Fitting a nanobody to a patch of charged and nonpolar helices

How does a binder grip a surface where charged and greasy side chains sit side by side? Covering a nonpolar group is usually favorable, but covering a charge strips away water that something else must replace. That is the problem on a mostly helical site of a polymerase nucleotidyl transferase domain-containing protein from Synechococcales.

The target sequence is: MTSIPPPLVTREALRAFTQRLVEHLAPQKVILFGSQARGRARWDSDADILVVMPFEGSSFEQRLTMLQVGASSFPVDLLLCRPEAAAQRYDWGDPFIREALDHGEVLHG

The starting nanobody is: QVQLVESGGGLVQAEGSLRLSCLVSGDVPELLNVGWYRQAPGKQREFVARILGFITIRYADSVRGRFTISKDNSKKTLYLQMGSLQPEDTAVYYCRLVYRGTYWGQGTQVTVSS

Computed backbone of the complex, before any changes:
Amino acid sequence: MTSIPPPLVTREALRAFTQRLVEHLAPQKVILFGSQARGRARWDSDADILVVMPFEGSSFEQRLTMLQVGASSFPVDLLLCRPEAAAQRYDWGDPFIREALDHGEVLHG
Amino acid sequence: QVQLVESGGGLVQAEGSLRLSCLVSGDVPELLNVGWYRQAPGKQREFVARILGFITIRYADSVRGRFTISKDNSKKTLYLQMGSLQPEDTAVYYCRLVYRGTYWGQGTQVTVSS
Repeated sequence: MTSIPPPLVTREALRAFTQRLVEHLAPQKVILFGSQARGRARWDSDADILVVMPFEGSSFEQRLTMLQVGASSFPVDLLLCRPEAAAQRYDWGDPFIREALDHGEVLHG
Repeated sequence: QVQLVESGGGLVQAEGSLRLSCLVSGDVPELLNVGWYRQAPGKQREFVARILGFITIRYADSVRGRFTISKDNSKKTLYLQMGSLQPEDTAVYYCRLVYRGTYWGQGTQVTVSS
């Protein structure tokens, strides 16, 4: 039987990523959701992370900045949302926002 | 313990140029969220230019094409090259750093005469 490789995403790595975001970007919330938060992640699963913060310019550029500043060694799928948009999408029933805010593991905020 | 000190302000004729510097002292490993703001008399402080991360730069529309922000991480220094200066650019210019909190310099006066 083939042994399962060690996970790419660890809580230590998530903590380090989050700390760098907090130190340099001051996000309002950083929330782990998806399979990692539910305890159903495979060894190669991405980390699904909601970041709520104000920002100027495009979401694409802001996500690139967060990946650069966080310096993750693991695969990250960032859901970035301005605070007003997060509240609005939650109220309108966005399934990813609701999963993150209702059932996610809070890393910051 | 973190301090920001601006320099390079002064009086300059319209269409002239100035270069502002902001020296960051203290335990700051990298300048990853830095920018320039300005405040004219009787007005609120306004955004001028910012660097996020290593290469993401944003300018206020009023200065785009005339001002250039840059940094030197090894010297912990932020710069603002200001060209084609107009009287409307007259203000106190402040540098700003975000690293475990928000820090501001004391400001440097820029005065552009016609």

All structures and binding effects here are computed, not measured. Residues are numbered sequentially along each chain, without an antibody numbering scheme. Each step applies script-chosen mutations to the best nanobody so far, called the baseline.

What does Glu30Lys/Leu32Val do in CDR1, the first binding loop? Predicted affinity is far lower, and the baseline stays. The binder's Glu30 starts in a salt bridge with the target's Arg20, while its Leu32 rests against target His24 and Val69. The variant has no reliable placement, but lysine could repel the arginine, and the shorter valine could leave a gap.

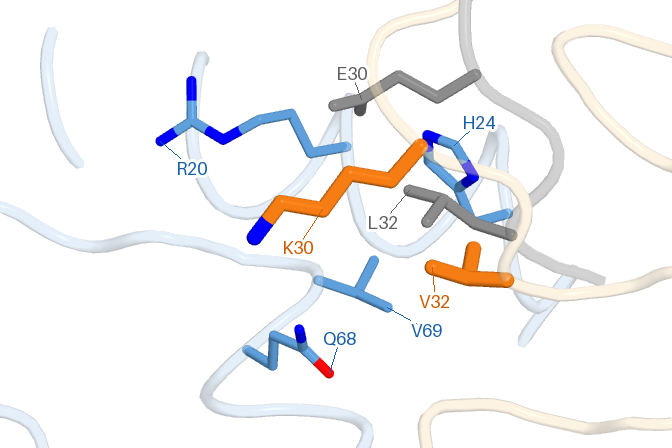
Leu32Val and Glu30Lys, with old side chains in gray, new ones in orange, and target Arg20, His24, Gln68 and Val69 in blue. Throughout, dashed lines are the polar contacts of just the one model drawn; the discussion ignores those that don't recur across predictions.

How does Leu32Arg/Arg100Tyr fare? Computed binding goes down sharply, so neither mutation is kept. In CDR3, the binder's Arg100 holds target Glu23 through a salt bridge, packing and a hydrogen bond between backbones. Tyrosine cannot supply that charge, and arginine at binder position 32 puts a charge into a partly nonpolar spot. Either could hurt, though the model settles on no clear complex.

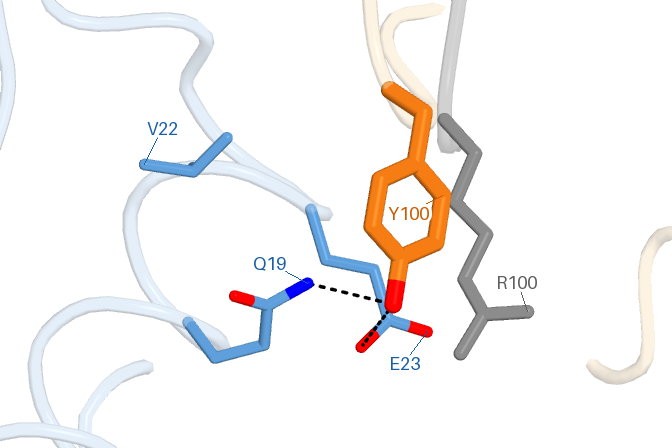
Arg100Tyr beside target Gln19, Val22 and Glu23.

What about Glu30Leu/Thr102Glu? Predicted binding is essentially unchanged, and the baseline stands. The binder's Leu30 gives up the bridge to target Arg20 and only grazes target His24, while binder position 102 has no steady contact before or after. That bridge seems dispensable in this setting.

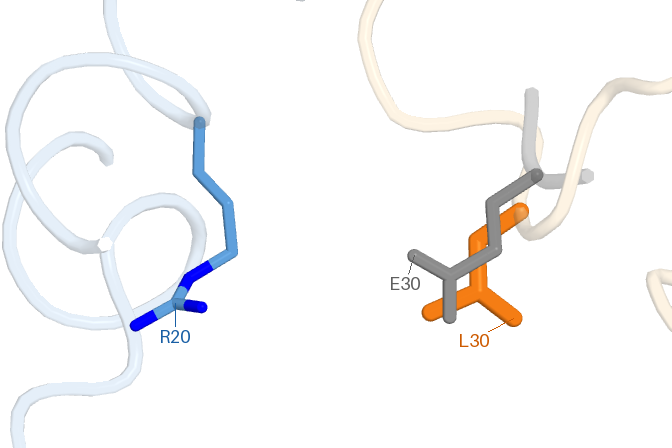
Glu30Leu beside target Arg20.

What follows from Ile55Lys/Arg100Leu? The nanobody is much less likely to bind, by the model, and the pair is dropped. Its Ile55, in CDR2, only brushes target Gln68 in the baseline, whereas its Arg100 is closely engaged with target Glu23. Losing that charge pair again is a plausible cause, but the variant's position is uncertain and the lysine may contribute.

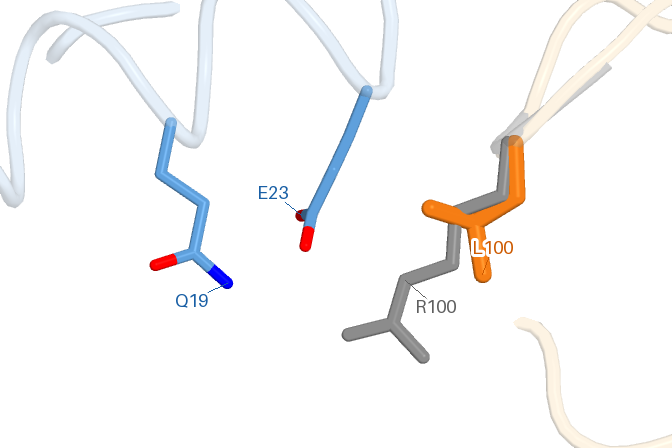
Arg100Leu laid onto the earlier design's pose, with target Gln19 and Glu23.

How does the design respond to Phe54Tyr/Thr56Phe in CDR2? Predicted binding is improved, and this becomes the baseline. The binder's Tyr54 keeps a ring against target Gln68 and also reaches Val69. Its Phe56 trades a hydrogen bond with target Thr65 for packing against Glu61 and Leu64 on the same helix. Broader coverage of the helix probably outweighs the lost bond, though the two mutations share the credit.

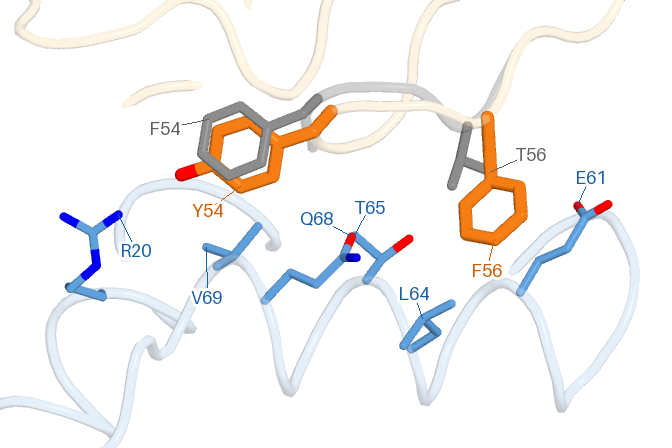
Thr56Phe and Phe54Tyr with target residues including Glu61, Leu64, Thr65, Gln68 and Val69.

Where does Leu52Asn/Val98Phe lead? Predicted affinity is much lower, leaving the baseline in place. The binder's Leu52 normally lies against target Thr65, and its Val98 skims target Glu23, His24 and Ala26. Asparagine might bury an unsatisfied polar group, or phenylalanine might crowd the interface. Without a dependable structure, this step cannot separate the two.

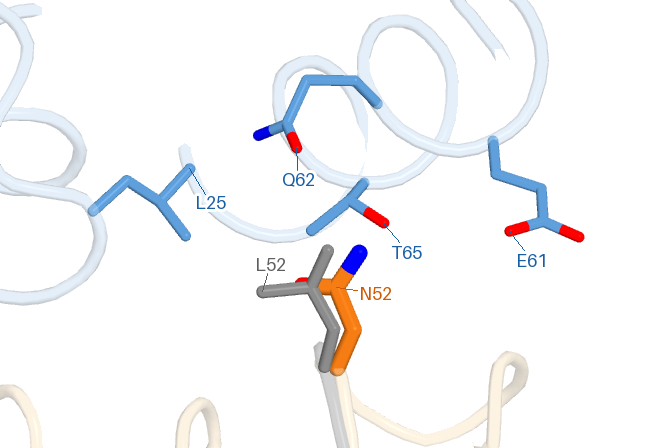
Leu52Asn laid onto the earlier design's pose, with target Leu25, Glu61, Gln62 and Thr65.

What happens with Leu52Arg/Arg58Leu? The pair is predicted to weaken binding and is set aside. The binder's Arg52 still meets target Thr65 and forms a salt bridge with target Glu56. Binder position 58 shifts its packing from target Gly57 to Glu56. The binder's Arg50 also gains a hydrogen bond to that glutamate's backbone, and its Phe56 reaches target Thr65. These added contacts do not explain the decline, although partly burying an arginine may cost more than they return.

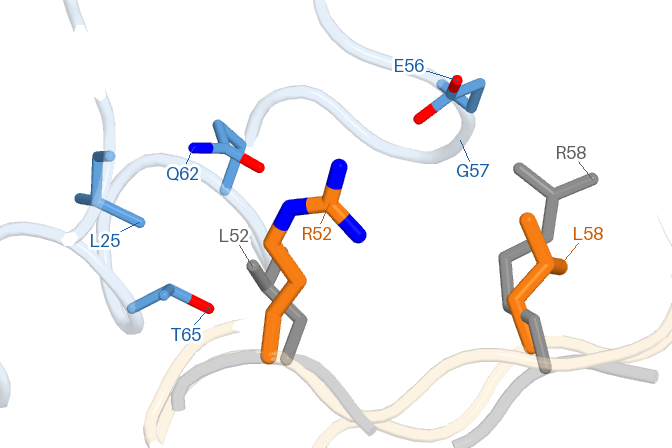
Leu52Arg and Arg58Leu with target Leu25, Glu56, Gly57, Gln62 and Thr65.

And Val98Phe/Thr102Glu in CDR3? Computed binding goes up, and both mutations are carried forward. The binder's Phe98 presses against target Glu23, His24 and Ala26, which valine hardly reaches, and its Leu52 gains contact with target Leu25. Binder position 102 still has no steady partner, so better filling by the ring is the likelier explanation. In hindsight, this points to asparagine as the trouble in Leu52Asn/Val98Phe.

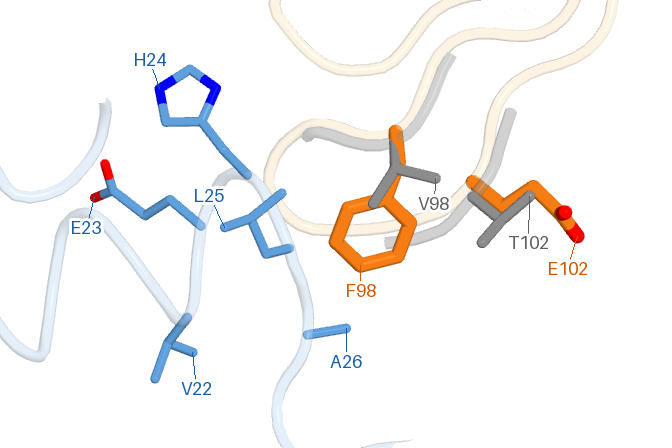
Val98Phe and Thr102Glu with the target stretch from Val22 to Ala26.

What comes of Asn33Arg/Leu52Ala? Predicted binding is greatly reduced, and the baseline holds. The binder's Asn33 ordinarily hydrogen bonds to the backbone of target His24, while its Leu52 sits against target Leu25 and Thr65. No trustworthy arrangement emerges for the variant. Arginine may be too long for that close backbone contact, and alanine too small to fill the leucine's space.

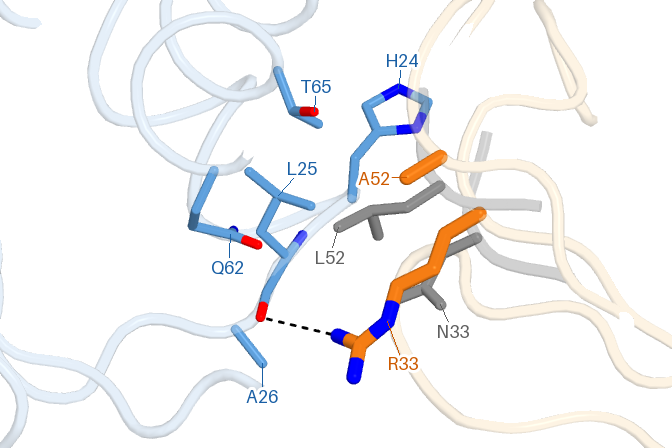
Asn33Arg and Leu52Ala with target His24, Leu25, Ala26, Gln62 and Thr65.

How does Phe56Met/Phe98Ile compare? Predicted affinity is lower, so both rings stay. The binder's Met56 keeps contact with target Glu61 but loses Leu64, and its Ile98 only skims the target from Glu23 to Ala26. Isoleucine's loose fit recalls the original valine, suggesting that binder position 98 needs reach as well as greasiness, though both mutations lose packing.

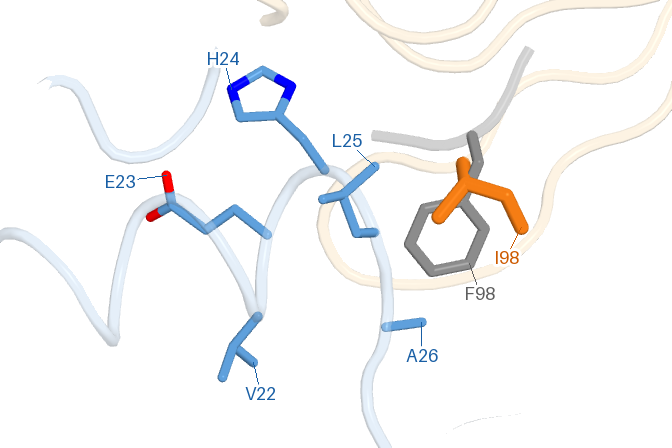
Phe98Ile beside the target stretch from Val22 to Ala26.

What is the effect of Asn33Ser/Arg100Thr? Computed binding goes down, and the pair is discarded. The binder's Ser33 loses the hydrogen bond to the backbone of target His24, probably because it is too short. Its Thr100 retains the packing and backbone hydrogen bond with target Glu23, but not the salt bridge. The backbone pairing thus survives a change of side chain, while two specific polar contacts disappear.

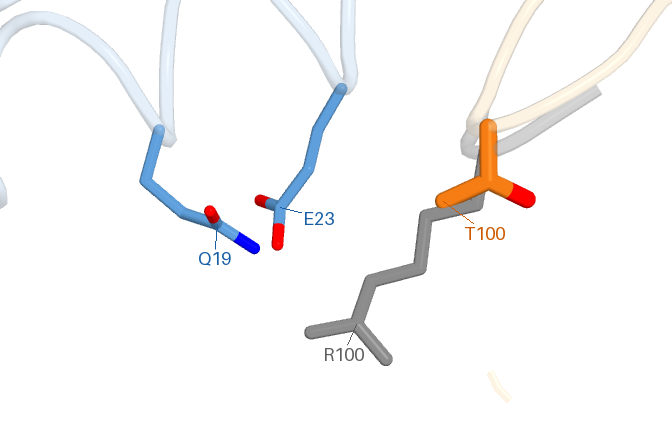
Arg100Thr beside target Gln19 and Glu23.

What do the two arginines of Phe56Arg/Tyr99Arg bring? They are predicted to weaken binding greatly, and neither is retained. The binder's Arg56 hydrogen bonds to target Gln62, Thr65 and the Glu56 backbone, and lies against target Glu61 and Gln62, leaving Leu64. Its Arg99 stays on target His24 but swaps packing on Glu23 for a salt bridge. Meanwhile, the binder's Leu32 loses target Val69. The new polar bonds may not repay the lost nonpolar contact and the cost of pulling water off two charges.

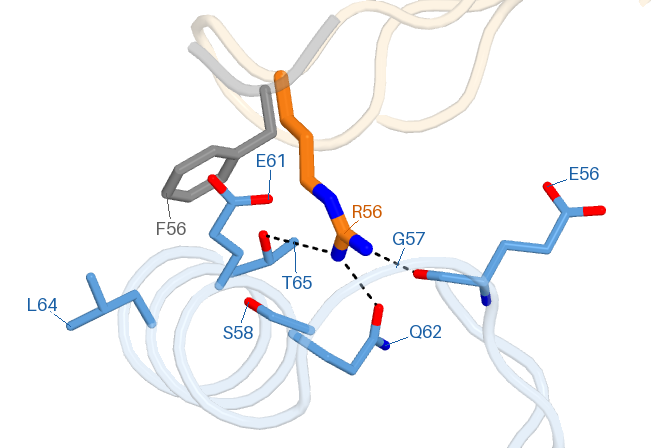
Phe56Arg with target residues including Glu56, Glu61, Gln62, Leu64 and Thr65.

How does Asn33Leu/Tyr54Arg turn out? By the model, this variant is far less likely to bind, and the baseline remains. Leucine's side chain cannot make the asparagine's hydrogen bond to target His24, and a flexible cation replaces the ring lying on target Gln68. The model cannot place the variant reliably, so either explanation is tentative.

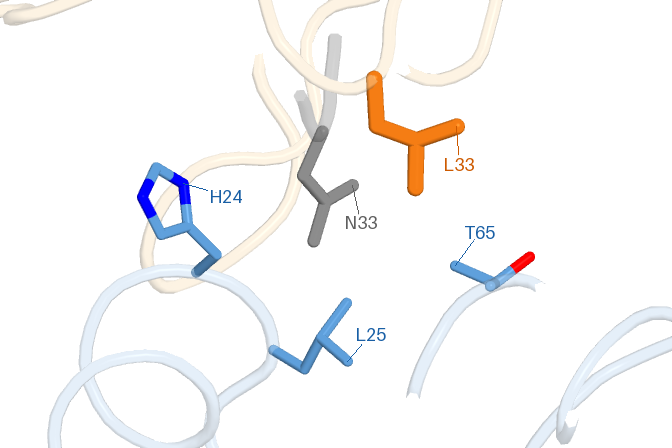
Asn33Leu beside target His24, Leu25 and Thr65.

What does Pro29Asp/Phe56Ile change? Predicted affinity is higher, making this the new baseline. Where proline has no steady contact, the binder's Asp29 forms a salt bridge with target Arg20 and a hydrogen bond with His24, despite the like charge of target Glu23 nearby. Its Ile56 keeps target Glu61, and the neighboring Ile55 takes over target Leu64. The binder's Tyr54 regains target Val69, a contact that has lapsed along the way, while its Leu52 loses target Thr65. Both the new polar contacts and the repacking may contribute.

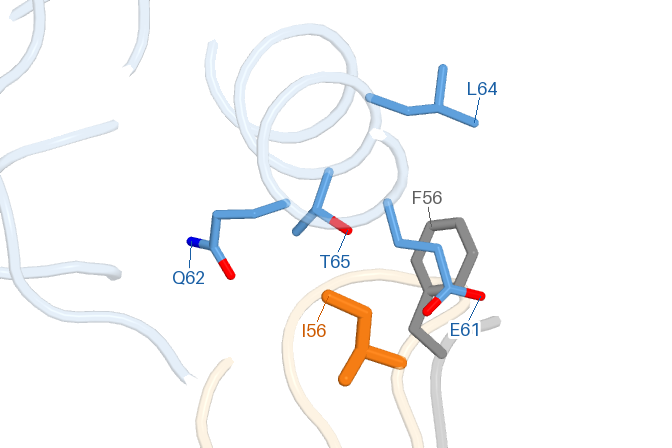
Phe56Ile beside target Glu61, Gln62, Leu64 and Thr65.

Where does Leu52Asn/Tyr99Thr take the design? Computed binding goes down steeply, so the baseline is kept. The mutations remove a leucine that touches target Leu25 and a ring that covers target Glu23 and His24. No convincing complex results, but lost packing is a reasonable guess and fits the earlier step containing Leu52Asn.

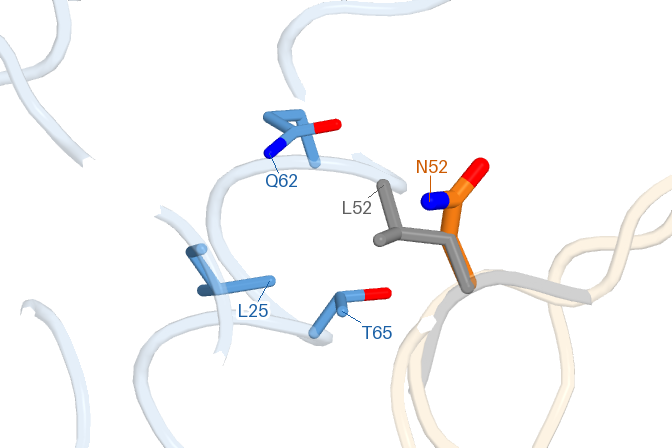
Leu52Asn laid onto the earlier design's pose, with target Leu25, Gln62 and Thr65.

What happens with Glu30Gly/Arg58Thr? Predicted binding is reduced, and the pair is not adopted. The binder's Gly30 loses the salt bridge to target Arg20, and its Thr58 only brushes target Glu56, with which arginine both packs and pairs its charge. The binder's Asp29 now bonds to target His24 through a backbone contact, its Tyr54 loses target Val69, and its Ile55 gains target Glu61. Since Glu30Leu is tolerated in an earlier pair, suspicion falls on the missing arginine or on glycine's flexibility.

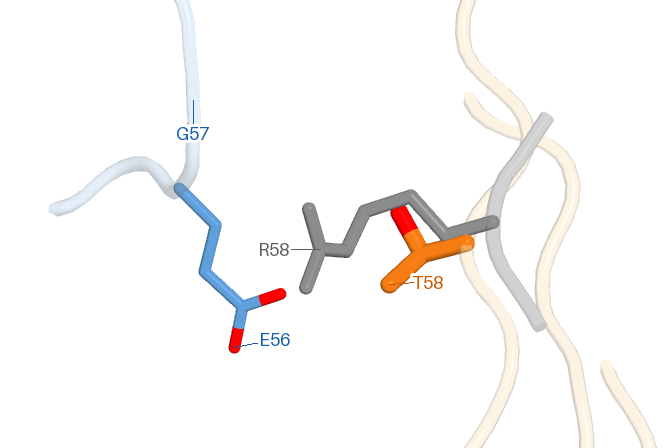
Arg58Thr beside target Glu56 and Gly57.

The best design overall carries Pro29Asp/Phe54Tyr/Thr56Ile/Val98Phe/Thr102Glu. Its predicted affinity is far higher than the starting nanobody's, and its interface is modelled with confidence.

Its sequence is: QVQLVESGGGLVQAEGSLRLSCLVSGDVDELLNVGWYRQAPGKQREFVARILGYIIIRYADSVRGRFTISKDNSKKTLYLQMGSLQPEDTAVYYCRLFYRGEYWGQGTQVTVSS

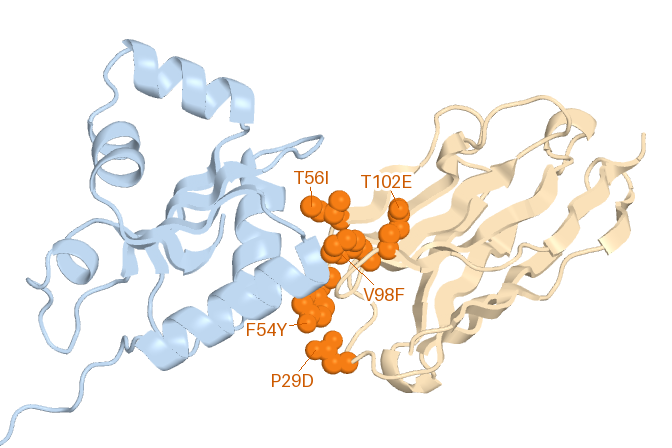
The whole final complex, with the target in pale blue, the binder in pale orange, and side chains that differ from the start as orange spheres.

Around the target's Arg20, Glu23 and His24, the predictions favor matched polar groups alongside aromatic packing. On the binder, that means an acidic Asp29, a backbone-bonding Asn33, rings at 98 and 99, and a positive Arg100. The binder's Glu30 adds a salt bridge that appears less essential, and its Glu102 makes no steady contact.

Toward the target's Leu25 and its helix from Glu61 to Val69, the predictions favor uncharged packing: binder leucines at 32 and 52, a ring at 54, and hydrophobic side chains such as isoleucine at 55 and 56. The binder's Arg50 and Arg58 supply positive partners for Glu56 in the adjoining target loop.

Because the mutations come in pairs, these preferences are inferences. They argue against making binder position 52 small or polar, giving up Asn33 or Arg100, or putting positive charges into the packing positions, even where the model draws extra hydrogen bonds and salt bridges for them.